Substitutions in an antibody Fv against a Sphingomonas RelE/ParE family toxin

The target, a RelE/ParE family toxin from a Sphingomonas type II toxin-antitoxin system: MHTVIETNAYLRAAKLAGVDDDERSAIVDLIAENPEAGDIMPGCGGARKLRVAREGGGKSGGYRVVTYFAGEAFPVFLLTVFPKNVKTNLTKDEQNTFAGACKRLTDGLGGR

The starting antibody Fv: VH: EVQLVESGGDLVKPGGSLRLSCVASGFKISQGDMSWVRQIPEKRLEWVATIIVIDNKKYYVDAVKGRFTISRDNAKNTLYLQMNSLRAEDTAIYYCTREDSDSDALLYWGQGTLVTVSS VL: EIVMTQTHKFMSTSVGDRVNITCKASQDVGDDLAWYQQKPGQAPKLLIYWADHLETGVPSRFSGSGSGTDFTFTISSLEPEDVAVYYCQQDEDDDTFGGGTKLEIK

The target site is rich in basic residues, including Lys49, Arg51, Lys59, Arg64 and Lys84. It also offers an acidic loop carrying Glu36 and Asp39, and a hydrophobic patch of Leu30, Ile31 and Leu50. Binder residues are marked heavy or light and numbered sequentially along each chain; unmarked residues are the target's.

The structures and binding effects below, however plausible, are computed rather than measured. Each trial modifies the reference, the best design so far, and is compared with it.

Trial 1. Problem: Heavy Asp100, in CDR-H3, sits near the like charge of target Asp39. Does heavy D100E strengthen or weaken the complex? Solution: It is predicted to do neither, and the starting design remains the reference. The glutamate rests against Asp39, but presumably leaves the repulsion unresolved.

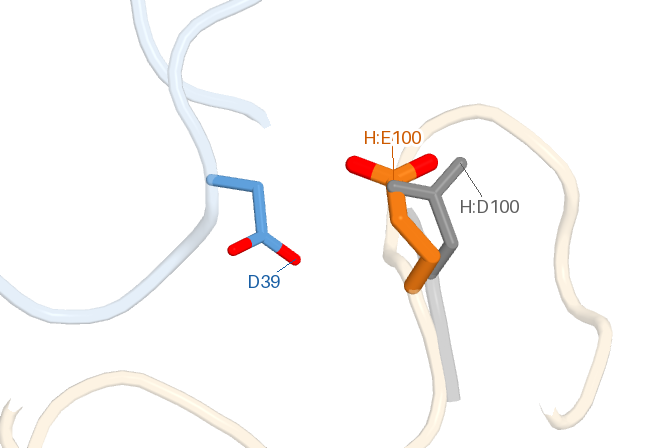
Heavy D100E beside Asp39, with the old side chain gray, the new one orange and the target residue blue. The close-ups each come from a single predicted structure, whose polar contacts are dashed; only those that persist from model to model count as bonds in the text.

Trial 2. Problem: Heavy Thr50, in CDR-H2, lies against target Lys59. Does binding get worse or better with heavy T50D? Solution: Worse, the prediction says, so threonine stays. The aspartate keeps the contact and adds a salt bridge to Lys59, which may not repay the cost of stripping water from a carboxylate.

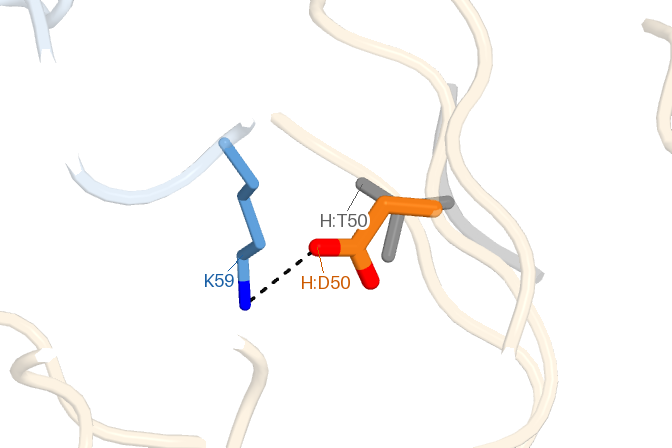
Heavy T50D with target Lys59.

Trial 3. Problem: Light Trp50, in CDR-L2, covers target Lys87, Thr88 and Asn89. Light Asp91, in CDR-L3, pairs with Lys59 and Lys84 and hydrogen-bonds to Ser60. Claim: light W50D with light D91E beats the reference. Agree or disagree? Solution: Disagree; predicted binding is about equal, and neither is kept. Both new residues only graze the target. New salt bridges, from heavy Glu99 to Lys59 and heavy Asp104 to Lys84, may compensate.

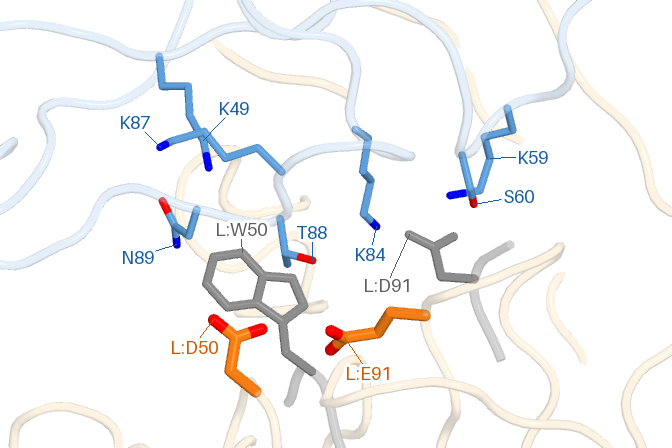
Light W50D and D91E with target Lys59, Ser60, Lys84, Lys87, Thr88 and Asn89.

Trial 4. Problem: Heavy Ser101, in CDR-H3, hydrogen-bonds to target Asp39 and Lys49, while light Asp91 pairs with Lys59 and Lys84. Suppose heavy S101A and light D91S are present. Is this a poorer binder? Solution: No, a better one is predicted, and it becomes the reference. The alanine retains a backbone hydrogen bond to Asp39, and the serine retains those to Ser60 and Lys84, while heavy Glu99 picks up Lys59. Burying fewer polar groups may help, but neither substitution can be credited alone.

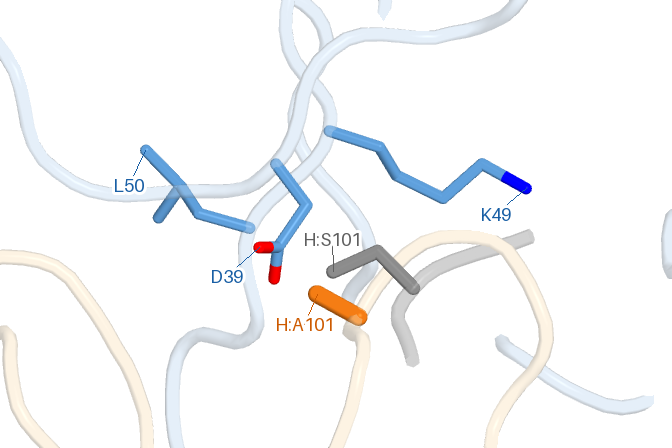
Heavy S101A with target Asp39, Lys49 and Leu50.

Trial 5. Problem: Heavy Asp104, in CDR-H3, now forms salt bridges with target Arg51, Arg64 and Lys84. Does heavy D104E reduce affinity? Solution: Yes, computed affinity decreases, so aspartate stays. Glutamate keeps those bridges and adds a hydrogen bond to Ser60, while heavy Asp100 loses its packing against Asp39. The contacts do not readily explain the decline; perhaps the extra length strains the loop.

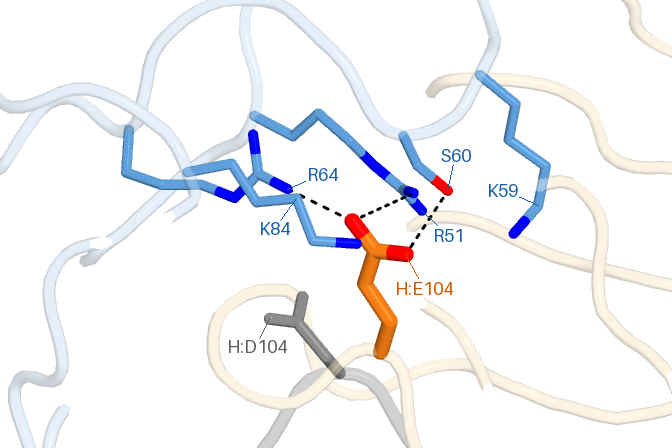
Heavy D104E with target Arg51, Ser60, Arg64 and Lys84.

Trial 6. Problem: In CDR-H3, heavy Glu99 bridges target Arg51 and Lys59, and heavy Ala101 touches Asp39. Do heavy E99A and A101I together strengthen or weaken the complex? Solution: They greatly weaken the modelled complex and are dropped. The new alanine has no lasting contact, while the isoleucine lies against Lys49, Leu50, Arg51 and Arg64. Lost charge pairing is a likely cause, though the added bulk may contribute.

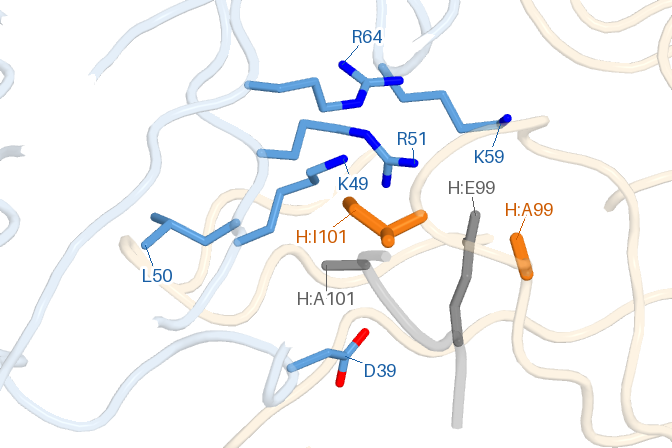
Heavy E99A and A101I with target Asp39, Lys49, Leu50, Arg51, Lys59 and Arg64.

Trial 7. Problem: Heavy Gln31, in CDR-H1, touches target Glu36 and bonds backbone to backbone with Gly38. Heavy Asp104 pairs with Arg51, Arg64 and Lys84. Is binding worse or better with heavy Q31N plus D104E? Solution: Far worse, by prediction, and the reference stands. Asparagine holds Gly38 but leaves Glu36, and glutamate misses Arg51. That missing bridge may explain why the pair fares worse than heavy D104E alone.

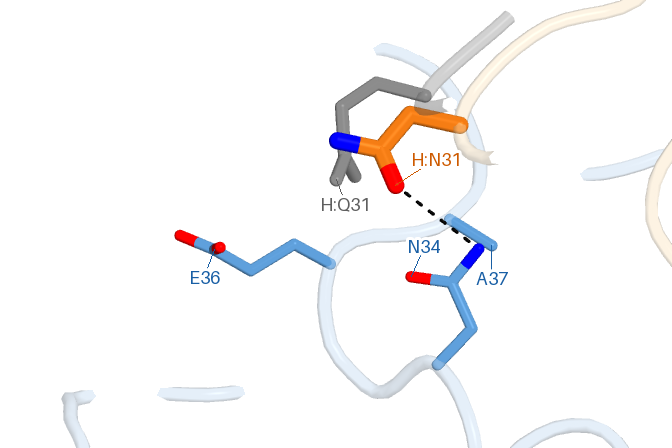
Heavy Q31N with target Asn34, Glu36 and Ala37.

Trial 8. Problem: Heavy Glu99 pairs with target Arg51 and Lys59. Claim: heavy E99L makes a better binder than the reference. Agree or disagree? Solution: Disagree; it is predicted to bind far worse, so glutamate stays. Leucine merely brushes Asp39 and Arg51. With no second substitution involved, this suggests that the position needs negative charge, which also fits trial 6.

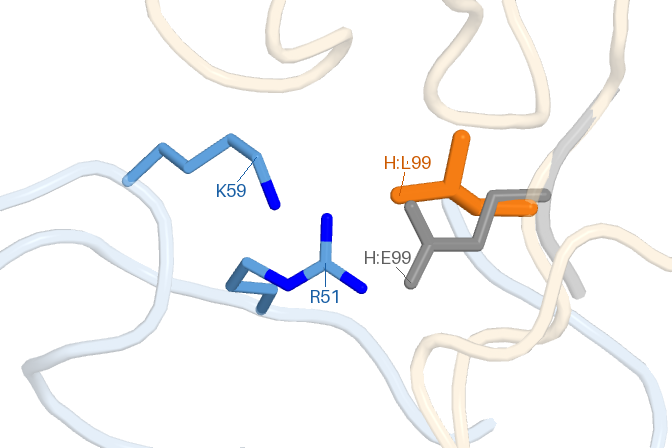
Heavy E99L with target Arg51 and Lys59.

Trial 9. Problem: Heavy Ile52, in CDR-H2, scarcely reaches target Arg51. Suppose heavy I52F is present. Does the binder become poorer? Solution: No, it is expected to bind better and becomes the reference. Phenylalanine nestles against Arg51, Val52, Ala53 and Lys59, and heavy Asp33 gains packing against Arg51. The ring probably fills space that isoleucine leaves empty, outweighing the loss of light-chain hydrogen bonds to Ser60.

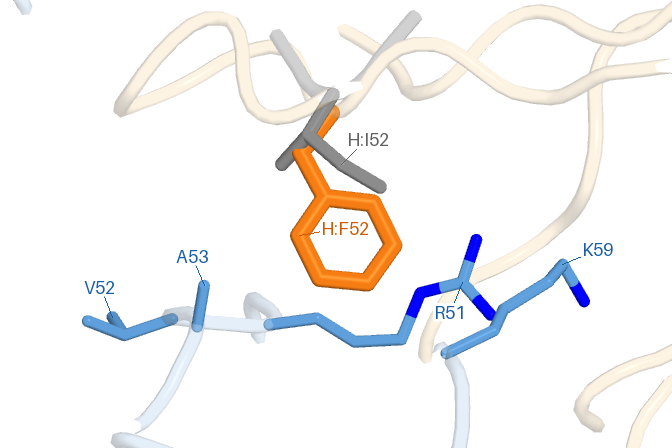
Heavy I52F with target Arg51, Val52, Ala53 and Lys59.

Trial 10. Problem: In this reference, heavy Asp104 still bridges target Arg51, Arg64 and Lys84. Does heavy D104E reduce affinity here? Solution: Yes, predicted affinity falls sharply, and the substitution is dropped. Glutamate keeps only the Arg64 bridge. Since every variant carrying it loses ground, this basic cluster seems to suit the shorter acid.

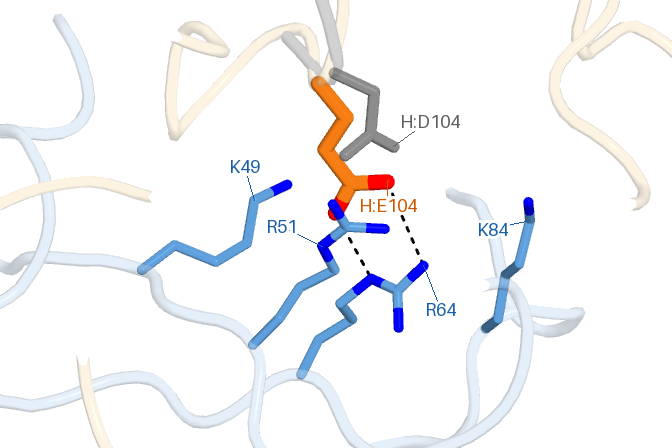
Heavy D104E with target Lys49, Arg51, Arg64 and Lys84.

Trial 11. Problem: Heavy Phe52 contacts target Arg51, Val52, Ala53 and Lys59. Nearby, heavy Asp55 touches Leu30 and hydrogen-bonds to the Ala53 backbone. Do heavy F52L and D55P strengthen or weaken the complex? Solution: They weaken it greatly in the prediction, and neither is kept. Leucine reaches only Ala53, and proline touches Leu30 and Ala53 without the hydrogen bond. Reduced packing, the missing bond or proline's rigidity could each be responsible.

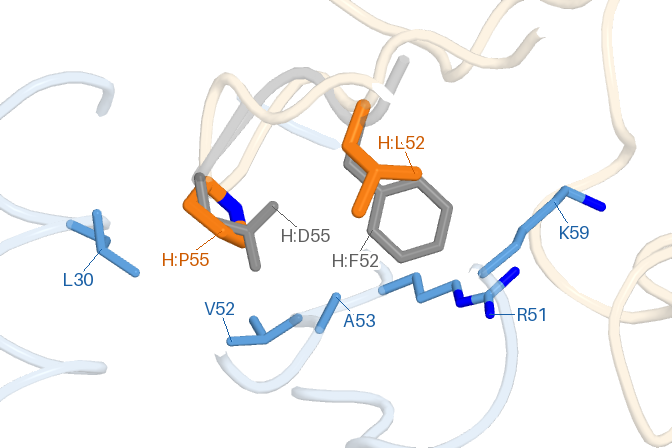
Heavy F52L and D55P with target Leu30, Arg51, Val52, Ala53 and Lys59.

Trial 12. Problem: Heavy Asp100 now rests against target Asp39 despite their like charges. Does binding get worse or better with heavy D100E on this reference? Solution: Far worse, as computed, so aspartate stays. Glutamate keeps the repulsion without the packing, and neighboring CDR-H3 residues lose packing against Met41, Leu50 and Arg51. The same substitution is neutral in trial 1, so the loop may now fit too closely to accept extra length.

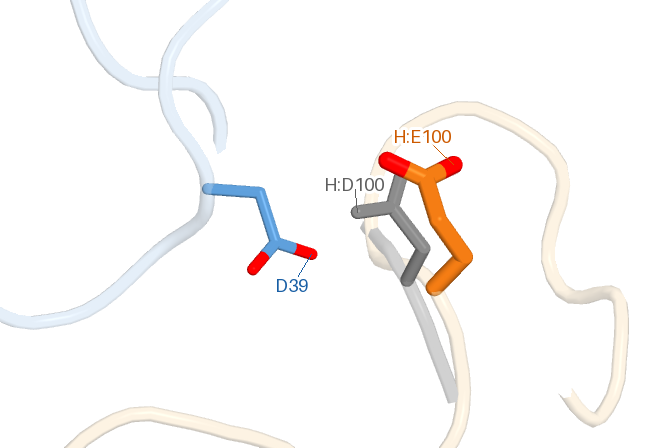
Heavy D100E with target Asp39.

Trial 13. Problem: Heavy Gln31 now makes only its backbone bond with target Gly38. Claim: heavy Q31N improves on the reference. Agree or disagree? Solution: Disagree; modelled binding is about equal, and glutamine stays. Asparagine touches Glu36 and keeps the Gly38 bond, which likely depends little on the side chain. This points toward heavy D104E as the main liability in trial 7, although the reference differs.

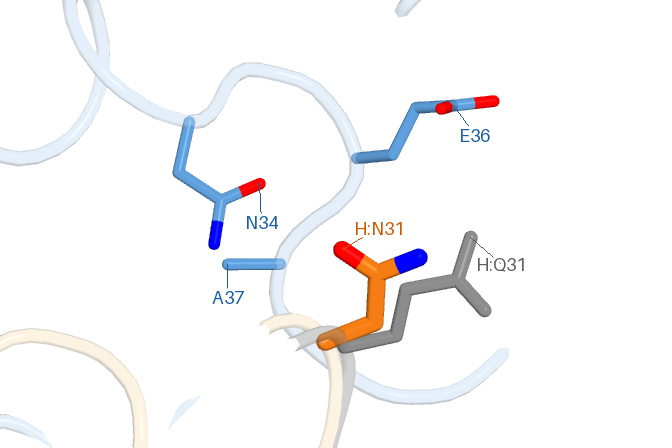
Heavy Q31N with target Asn34, Glu36 and Ala37.

Trial 14. Problem: Heavy Tyr59, in CDR-H2, lies over target Gly58 and Lys59. Heavy Asp102, in CDR-H3, touches Met41 and pairs with Lys49. Suppose heavy Y59H and D102Y are present. Is the binder poorer? Solution: Yes, it is predicted to be poorer, and the reference stands. Histidine retains only Gly58. The new tyrosine meets Met41 and Pro42 and has a backbone hydrogen bond to Lys49, but no salt bridge. Losing either that bridge or the Lys59 packing could account for the decline.

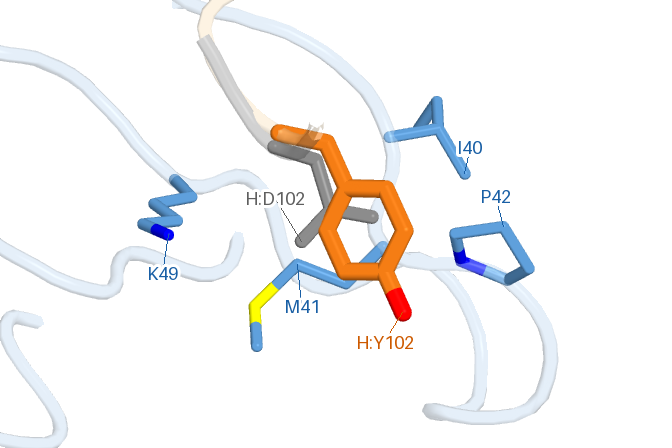
Heavy D102Y with target Ile40, Met41, Pro42 and Lys49.

Trial 15. Problem: Heavy Gly32, in CDR-H1, has no persistent contact with the target. Does heavy G32H reduce affinity? Solution: No, predicted affinity increases, and this becomes the reference. Histidine hydrogen-bonds to Asp39, and heavy Gln31 regains contact with Glu36. The gain plausibly comes from giving the target's carboxylate a partner at a previously unused position.

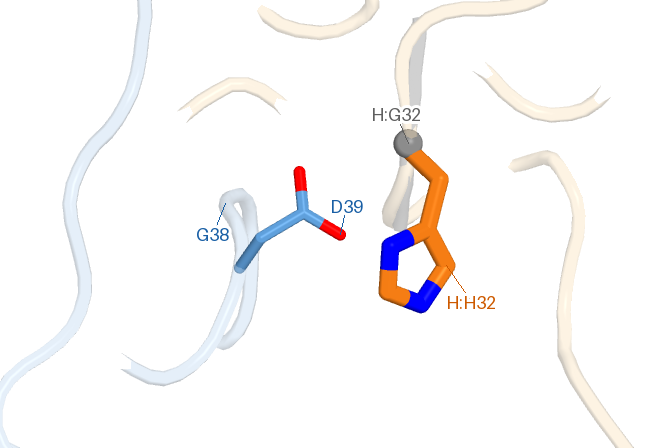
Heavy G32H with target Gly38 and Asp39.

The best design overall carries heavy G32H, I52F and S101A with light D91S. It is predicted to bind far better than the start, and its interface is modelled with confidence.

Its sequence: VH: EVQLVESGGDLVKPGGSLRLSCVASGFKISQHDMSWVRQIPEKRLEWVATIFVIDNKKYYVDAVKGRFTISRDNAKNTLYLQMNSLRAEDTAIYYCTREDADSDALLYWGQGTLVTVSS VL: EIVMTQTHKFMSTSVGDRVNITCKASQDVGDDLAWYQQKPGQAPKLLIYWADHLETGVPSRFSGSGSGTDFTFTISSLEPEDVAVYYCQQSEDDDTFGGGTKLEIK

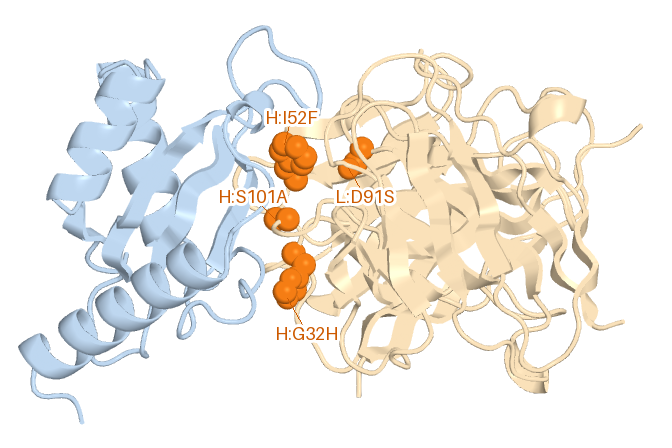
The final complex, with the target pale blue, the binder pale orange and the side chains that differ from the start as orange spheres.

Against this target, the predictions favor well-placed acids facing the basic residues: heavy Glu99 for Arg51 and Lys59, and the shorter heavy Asp104 for Arg51, Arg64 and Lys84. Heavy Asp33, heavy Asp102, light Asp32 and light Asp95 also form salt bridges, though none is tested alone.

They also favor an aromatic ring at heavy 52, against the strand carrying Arg51, and a hydrogen-bonding side chain at heavy 32, beside Asp39. Heavy Ile54 covers the hydrophobic patch, and heavy Tyr59 lies over Gly58 and Lys59. Small residues at heavy 101 and light 91 are favored as a pair.

The changes to avoid, by prediction, are removing the charge at heavy 99, lengthening the acid at heavy 104 or, in the improved interface, at heavy 100, and putting aspartate at heavy 50. Even on this basic site, an acid appears to help only where its reach and surroundings fit.